# Fitting a minibinder to a loop-rich surface of KaiB

This site on KaiB, a circadian clock protein from Pseudomonadota, posed a mixed chemical problem. Leucines and prolines, many of them in loops, lay among aspartates and arginines. A binder had to cover the greasy side chains without cutting their charged neighbours off from water or a partner.

Target sequence: MTLDDRLPDLVDLRLYVTGATPASARAVVNARRFCETHLSGRYRLEVLDIGEHVEQATADQIVAAPTLVRLAPLPLRRFIGDLSDDERLRRSLDPLHGLHAAGAHE

Starting minibinder, 77 residues: SKKVKQVEKEYERSKKWYFAELLKRAKSEKVLEKARKRQLEELEEYKKVSPELLEKLKEDTNKEFDKMKKIVKKRNQ

Here is the predicted structure of the unmutated complex.
């Protein structure tokens, strides 16, 4: 059971949106799909409206919406946009992508 | 400096869920040592911000992993 002995490659994510707009809805759908497709069983995703969470958004230095933030593992990573390109998200946010652990991430 | 303090806040914020969840899932001290090595390697990019910051983050990271190793060792006895 090599998977049981591997580091659980945990990813803590926060998606910042502004308002109940079609763009916010697309970002939520895309972020959830990304997480379940590539990070199933090893992530946490919080969705926050910037207007209701100004303190958190300021602390995460959010300058645009939608923005998906990887809070862990460090370093902190941000991806701005509607999150429609899964490969770009994987390169930016999934610690297994581009790392030597696992190695076989095709 | 302002950037150093921002990174320290990001680091403290990242620890709350991440280490707790890692502790829940780690089955051995070997898994924790692999996680420690990876985290320390990832932190090296902060040397560009401040070498003192990097050393502080590495020290705290090592303390957290030492705590987790003791817990996992006891759990596996």
């Amino acid at each position: 059971m090599t998977l049981d002995d591997r580091l659980p490659d945990l990813v803590d994510l926060r998606l910042y949106v502004t308002g109940a707009t079609p763009a916010s809805a697309r970002a939520v759908v895309n972020a959830r799909r990304f997480c379940e497709t590539h990070l199933s069983g090893r992530y946490r995703l919080e969705v926050l409206d910037i207007g209701e969470h100004v303190e958190q958004a300021t602390a995460d230095q959010i300058v645009a919406a939608p923005t998906l933030v990887r809070l862990a593992p460090l370093p902190l990573r941000r991806f701005i946009g509607d999150l429609s390109d899964d490969e770009r998200l994987r390169r930016s946010l999934d610690p297994l992508h581009g790392l030597h652990a696992a190695g076989a991430h095709e | 400096s302002k950037k150093v303090k921002q990174v320290e806040k990001e680091y403290e914020r990242s620890k709350k869920w991440y280490f707790a969840e890692l502790l829940k899932r780690a089955k051995s001290e070997k898994v924790l040592e692999k996680a420690r090595k990876r985290q320390l390697e990832e932190l090296e990019e902060y040397k560009k911000v401040s070498p003192e910051l990097l050393e502080k983050l590495k020290e705290d990271t090592n303390k957290e992993f030492d705590k987790m190793k003791k817990i996992v060792k006891k759990r596996n006895q």

Every structure and binding effect described here was predicted by computer, not measured.

In the starting model, the binder's first helix laid Trp17 and Tyr18 against the target around Leu10. Its second helix met the target loop containing Leu74 and Pro75. Each mutant was made from the best design so far, called the parent, which was initially this starting design.

## R13W

The R13W mutant's predicted affinity for KaiB was far lower than the parent's. Binder Arg13, in the first helix, had formed a salt bridge with target Asp60 while lying near the like charge of target Arg14. With tryptophan there, the binder could not be placed reliably. The replacement removed both attraction and repulsion, and its rigid ring may have been too bulky.

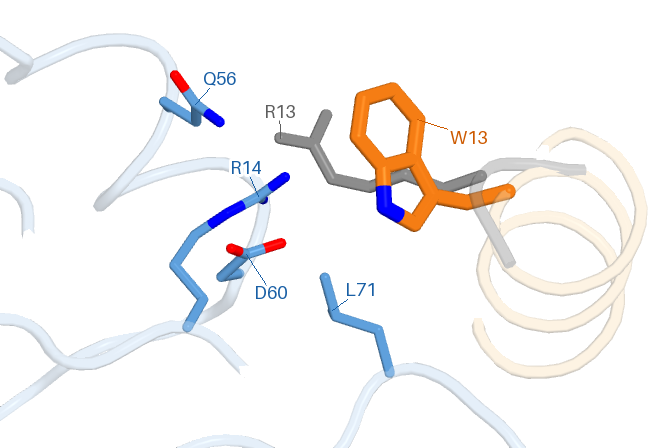
R13W is shown with the old side chain gray, the new one orange, and target Arg14, Gln56, Asp60 and Leu71 blue. The close-ups each come from a single predicted structure, whose polar contacts are dashed; only those that persist from model to model count as bonds in the text.

## W17F+L22I

Built from the same parent, W17F+L22I was predicted to be a much weaker binder. In the first helix, Trp17 had rested against target Leu10, Val11, Asp12, Tyr43 and Arg44, and binder Leu22 against target Pro8. No convincing bound arrangement emerged. Both replacements preserved hydrophobic character but altered shape, and this mutant could not separate their effects.

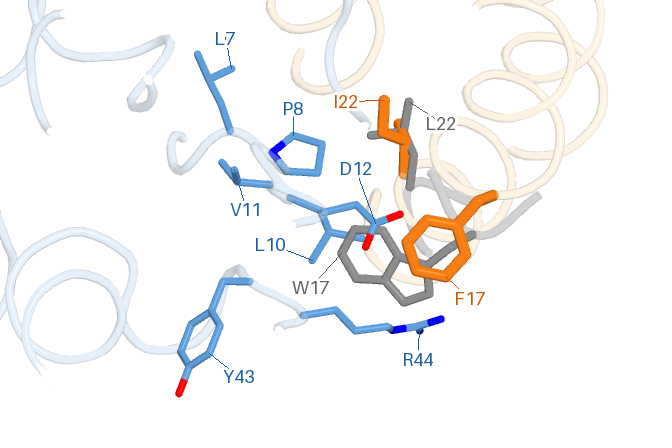
W17F+L22I is shown among target residues including Pro8, Leu10, Tyr43 and Arg44.

## L22M

L22M was expected to leave the complex about as stable as before. Binder Met22 gave up leucine's packing against target Pro8 and only grazed target Leu7 and Leu10, while binder Glu10 came near the like charge of target Asp60. The position seemed to tolerate a flexible hydrophobic chain without benefit, so leucine stayed.

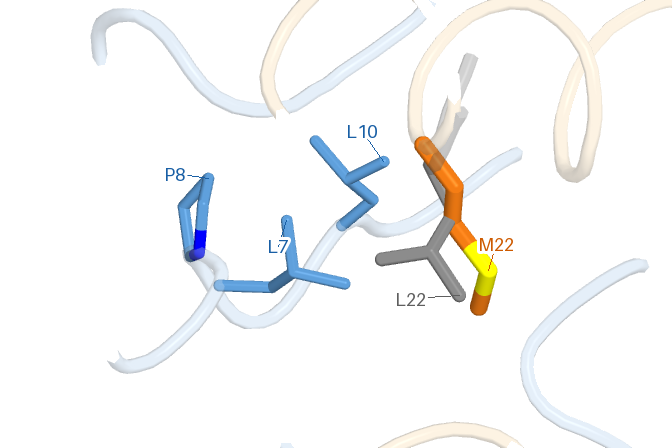
L22M appears beside target Leu7, Pro8 and Leu10.

## W17F

With W17F alone, the binder's computed affinity fell steeply. Tryptophan's broad contact, spanning the target's Leu10 and Tyr43 regions, gave way to an uncertain placement. Phenylalanine is aromatic too, but it is smaller and lacks the indole NH, so it probably could not cover this patch in the same way. This replacement was enough to explain the loss with W17F+L22I.

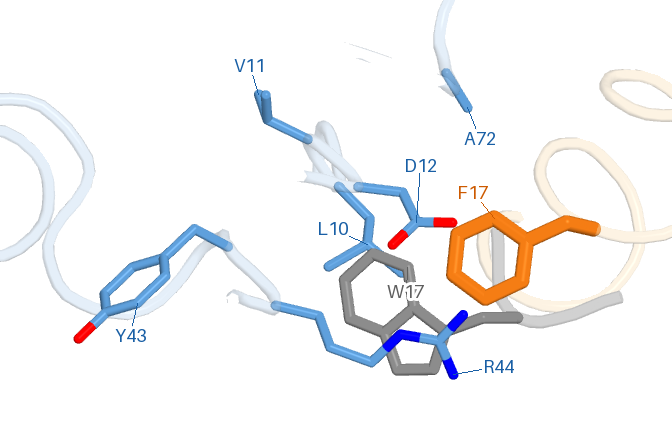
W17F faces target Leu10, Val11, Asp12, Tyr43 and Arg44.

## R13Q+S14W

With R13Q+S14W, the modelled binder held the target much less firmly. Binder Arg13 had paired with target Asp60, and neighbouring binder Ser14 had just brushed target Leu71, Ala72 and Leu74. The mutant had no dependable docking geometry. Losing the salt bridge, forcing a large ring into serine's space, or both could have been responsible.

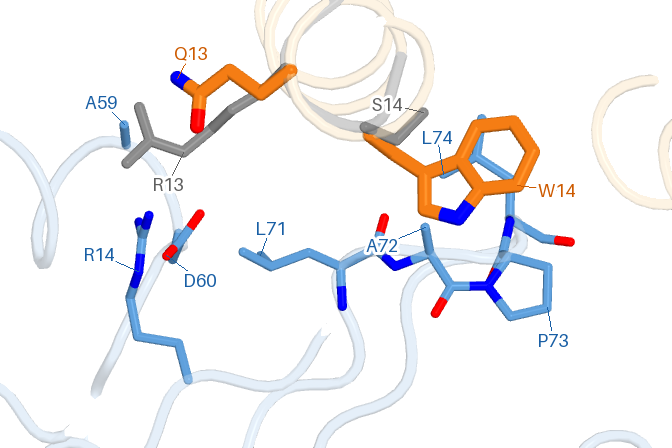
R13Q+S14W is laid onto the parent's pose near target Arg14, Asp60, Leu71 and Leu74.

## R13Q

The predicted affinity of R13Q alone roughly matched the parent's, and the replacement was not kept. Binder Gln13 lost the bridge to target Asp60 and only skimmed target Arg14, while binder Leu22 gained packing against target Leu10. Relief of repulsion may have offset the lost attraction. This result pointed to S14W as the likely problem in the preceding pair.

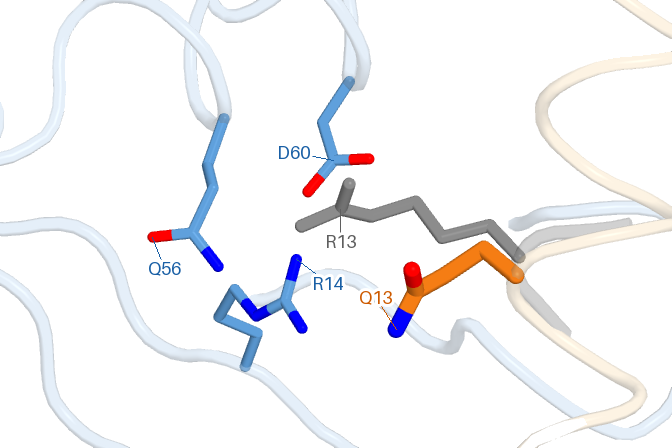
R13Q is drawn with target Arg14, Gln56 and Asp60.

## R13K

The R13K mutant came out as a weaker binder than the parent in the prediction. Like arginine, binder Lys13 bridged to target Asp60 and lay near target Arg14. Binder Ser14 even gained a hydrogen bond to the backbone of target Leu71. These contacts did not explain the decline.

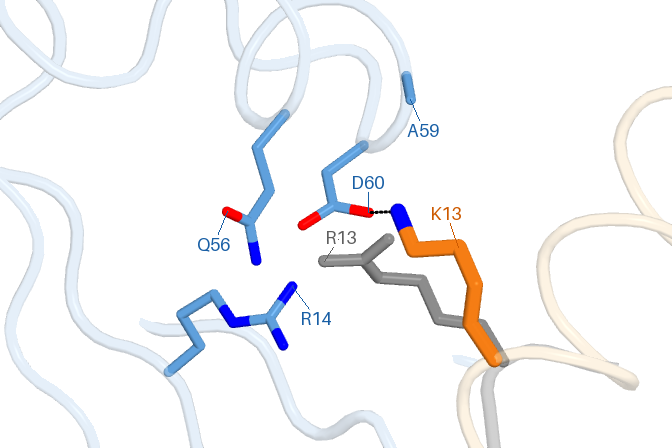
R13K sits near target Arg14, Gln56, Ala59 and Asp60.

## R25L+Y46W

R25L+Y46W was expected to weaken the complex greatly. Binder Arg25, in the first helix, had lain against target Leu10 and hydrogen-bonded to the backbone of target Gly41. Binder Tyr46, in the second, had covered target Pro75. No trustworthy complex was obtained. Leucine's side chain cannot make that hydrogen bond, and tryptophan needs more room than tyrosine, so either could have contributed.

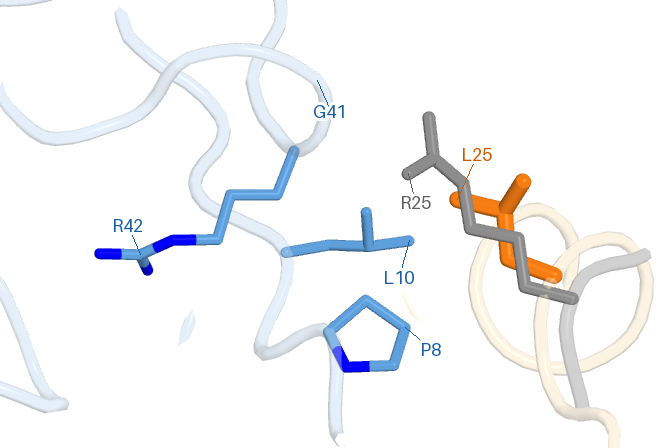
R25L is shown with target Pro8, Leu10, Gly41 and Arg42.

## W17F+R25K

When the binder carried W17F+R25K, its predicted affinity fell. The replacements shrank the ring facing target Tyr43 and shortened the side chain reaching target Gly41. The loss was milder than with W17F alone, but neither mutant could be docked with confidence, so contacts could not explain the difference.

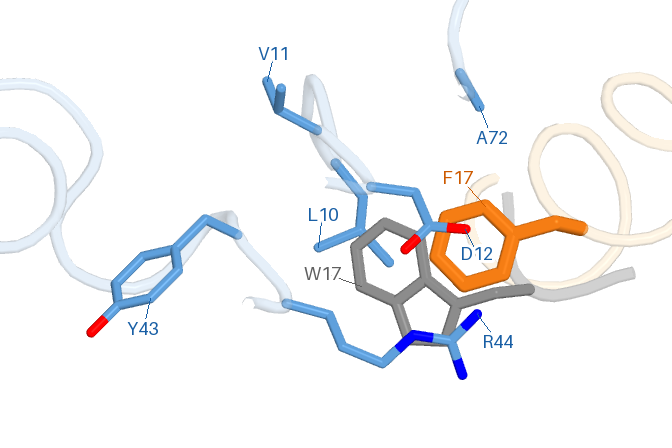
W17F appears against target Leu10, Asp12, Tyr43 and Arg44.

## E21Q+Q39H

With E21Q+Q39H, the binder was predicted to hold KaiB far less firmly. Glu21 in its first helix had made only glancing contact with target Leu10, as had Gln39 in its second with target Pro73 and Leu74. The mutant's position on the target was unresolved, and such light original contacts offered no clear reason for so large a loss.

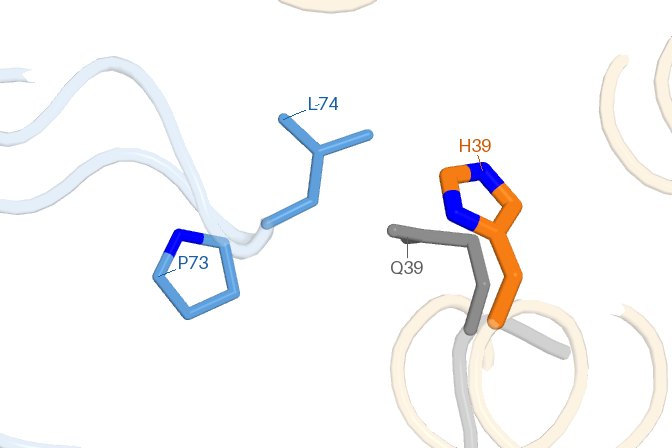
Q39H lies beside target Pro73 and Leu74.

## E42L

The E42L mutant's computed affinity was higher than the parent's. Binder Glu42, in the second helix, had scarcely reached target Leu74 and Pro75, whereas Leu42 settled against target Pro73. Binder Leu43 lost its packing with target Leu74. A hydrocarbon chain probably suited this nonpolar loop better than a carboxylate, which is costly to remove from water. The mutant became the new parent.

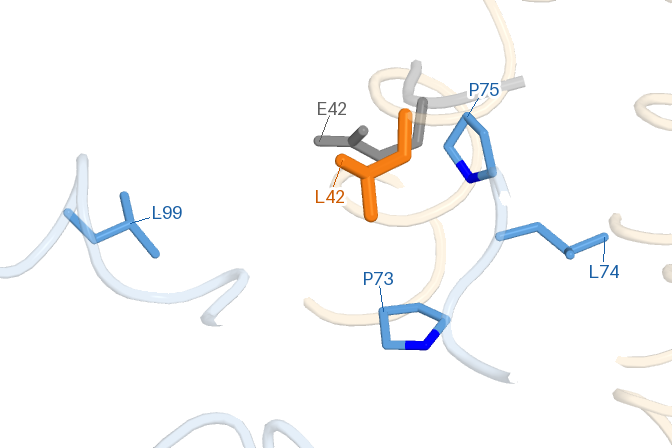
E42L is shown among target Pro73, Leu74, Pro75 and Leu99.

## K69I

Built on the E42L parent, K69I was predicted to bind neither more strongly nor more weakly. Position 69 lay in the binder's third helix, and neither lysine nor isoleucine made lasting contact with KaiB. Added hydrophobicity presumably had no target surface to act on, and lysine stayed.

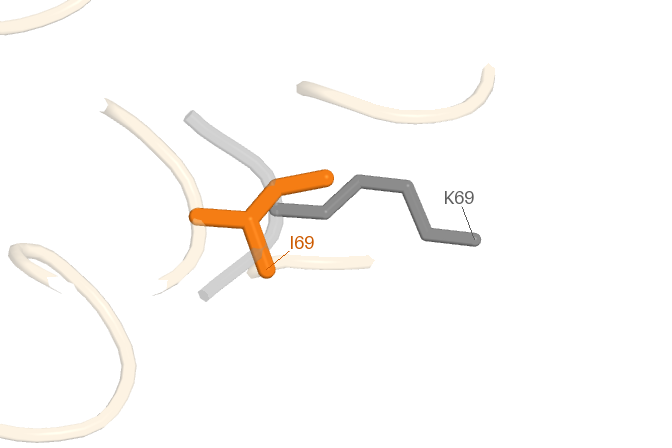
K69I is shown with no target residue close enough to draw.

## K27R+R38A

K27R+R38A was expected to leave binding essentially unchanged. In this parent, binder loop residue Lys27 formed a salt bridge with target Asp4, and second-helix Arg38 hydrogen-bonded to the backbone of target Pro95. Afterwards, binder Arg27 merely brushed target Asp4, and binder Ala38 grazed target Leu99. Those polar contacts may have offered little advantage over contact with water. The parent was retained.

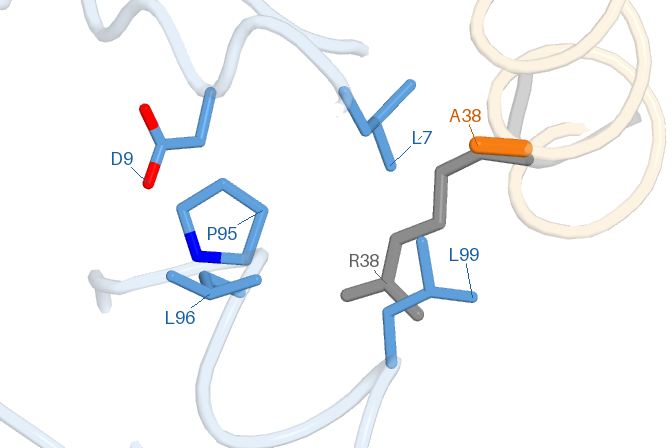
R38A appears near target Asp9, Pro95, Leu96 and Leu99.

## Y11M+Q39F

Once the binder carried Y11M+Q39F, its predicted affinity rose. Met11, in the first helix, preserved tyrosine's contact with target Leu74. Binder Phe39 pressed against target Pro73, which glutamine had hardly reached, and binder Leu43 regained target Leu74. Aromatic rings often pack well against proline, making Phe39 a plausible contributor, but neither replacement was tested alone. Both joined E42L in the parent.

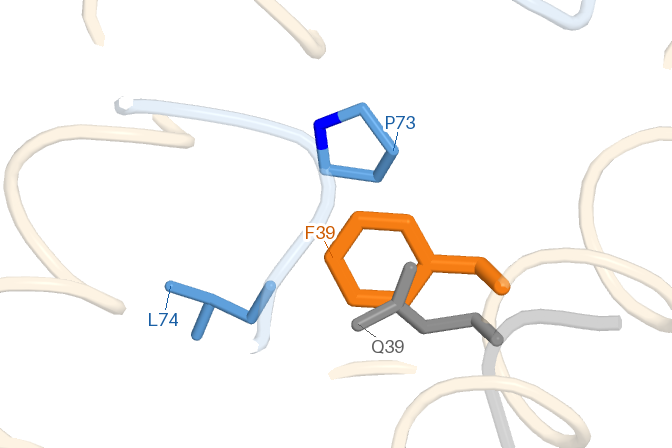
Q39F is drawn next to target Pro73 and Leu74.

## M11Y+W17F

With M11Y+W17F, the modelled binder gripped the target far less firmly. The pair restored tyrosine opposite target Leu74 and again shrank the ring that had spanned target Leu10 and Tyr43. No reliable binding mode remained. The loss echoed that of W17F alone, so it revealed little about the value of binder Met11.

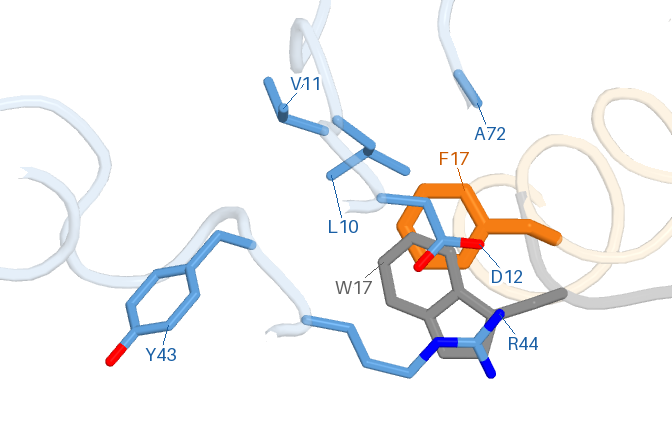
W17F is shown facing target Leu10, Val11, Tyr43 and Arg44.

## R38N+E45I

Predicted affinity for R38N+E45I was far below the parent's. In the second helix, Arg38 had only skimmed target Asp9, Pro95, Leu96 and Leu99, whereas binder Glu45 had packed against target Pro75 and bridged to target Arg77. The mutant could not be positioned with confidence. Since an earlier pair had tolerated alanine at binder position 38, losing Glu45 was the likelier cause, although asparagine could also have destabilized the helix.

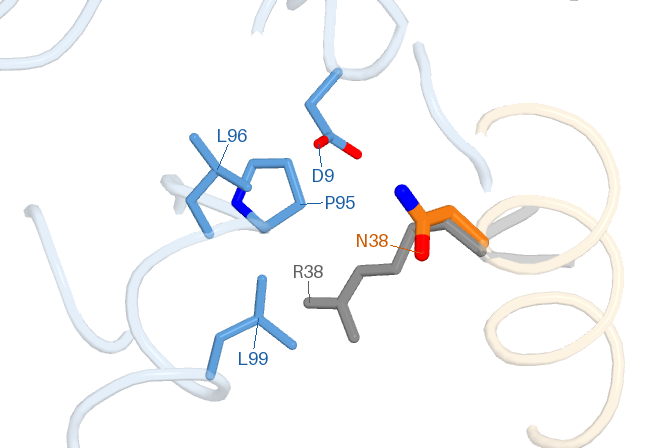
R38N is laid onto the parent's pose near target Asp9, Pro95, Leu96 and Leu99.

## V31A+K37E

The V31A+K37E mutant was computed to be a stronger binder than its parent. In the second helix, Val31 had touched target Pro8, whereas Ala31 nestled against target Asp5 and Leu7. Binder Leu22 and Ala26 also gained packing with target Leu7, while binder Lys27 lost target Asp4. The smaller side chain may have let the target's N-terminal loop settle closer. Binder position 37 made no persistent contact before or after, but an effect of its charge reversal could not be excluded. Both replacements were carried forward.

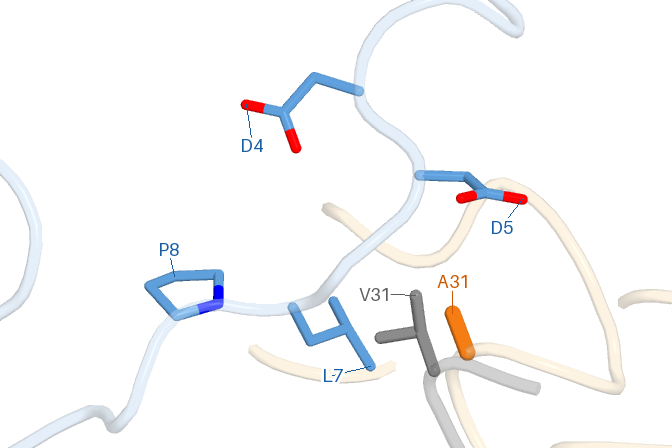
V31A sits beside target Asp4, Asp5, Leu7 and Pro8.

## W17S+Y18F

W17S+Y18F was expected to weaken the complex severely. Binder Ser17 retained only a faint touch on target Asp12 from tryptophan's broad footprint. Binder Phe18 kept target Leu10 and Ala72 but lost Pro73. The binder shifted, its Arg25 leaving target Pro8 and Gly41 and its Ala26 leaving target Leu7. Removing the indole probably dominated, though the missing tyrosine hydroxyl was not tested separately.

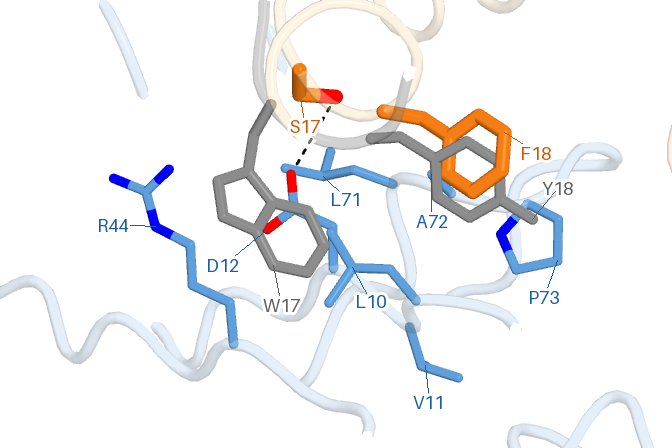
W17S+Y18F is shown with target Leu10, Asp12, Arg44, Ala72 and Pro73.

## Y18H+A31F

With Y18H+A31F in place, predicted affinity dropped sharply. Binder His18 kept tyrosine's contacts with target Leu10, Ala72 and Pro73 and added a hydrogen bond to the Leu10 backbone. Binder Phe31 met target Leu7 and Pro8 instead of Asp5 and Leu7. Meanwhile, binder Leu22 and Ala26 lost target Leu7, and binder Arg25 lost target Pro8. The phenyl ring may have displaced that loop, although the more polar histidine could also have carried a cost.

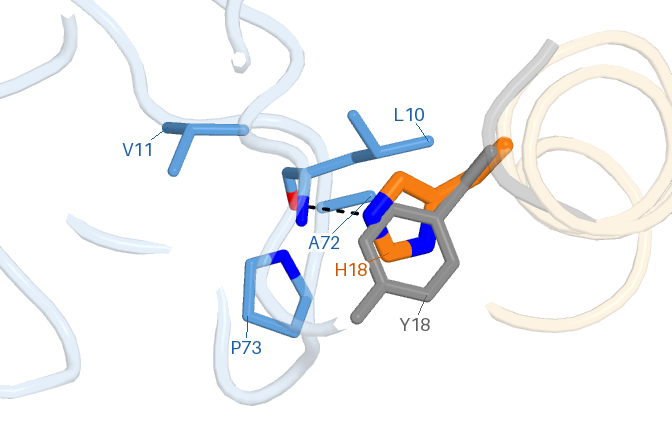
Y18H appears with target Leu10, Val11, Ala72 and Pro73.

## The final design: Y11M+V31A+K37E+Q39F+E42L

The best design combined E42L, Y11M+Q39F and V31A+K37E. It was predicted to bind far better than the starting design, and its interface was modelled with confidence.

Final sequence: SKKVKQVEKEMERSKKWYFAELLKRAKSEKALEKARERFLELLEEYKKVSPELLEKLKEDTNKEFDKMKKIVKKRNQ

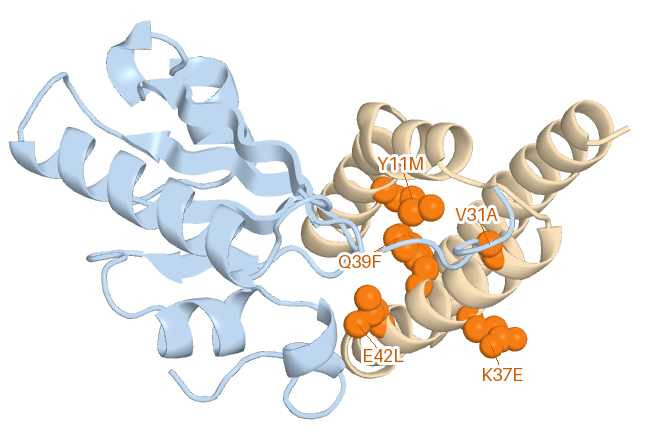
The whole final complex is shown with the target pale blue, the binder pale orange, and side chains that differ from the start as orange spheres.

## What KaiB asked of a binder

The predictions favored tryptophan at binder position 17, spread across target Leu10, Val11, Asp12, Tyr43 and Arg44. Every mutant lacking it fared worse, even with phenylalanine. The best design also kept binder Tyr18 against target Ala72 and Pro73, binder Arg25 at the target's Gly41 backbone, and binder Glu45 paired with target Arg77, although these were only ever replaced in pairs.

Around the target's Pro73 and Leu74, the predictions favored nonpolar side chains: leucine at binder position 42, and phenylalanine at 39 together with methionine at 11. Near target Leu7, they favored a small alanine at binder position 31, tested alongside K37E.

They argued against large rings at binder position 13, and probably at 14 and 31. They also cautioned against assuming that similar residues are interchangeable, since position 13 tolerated neutral glutamine better than lysine as a substitute for arginine.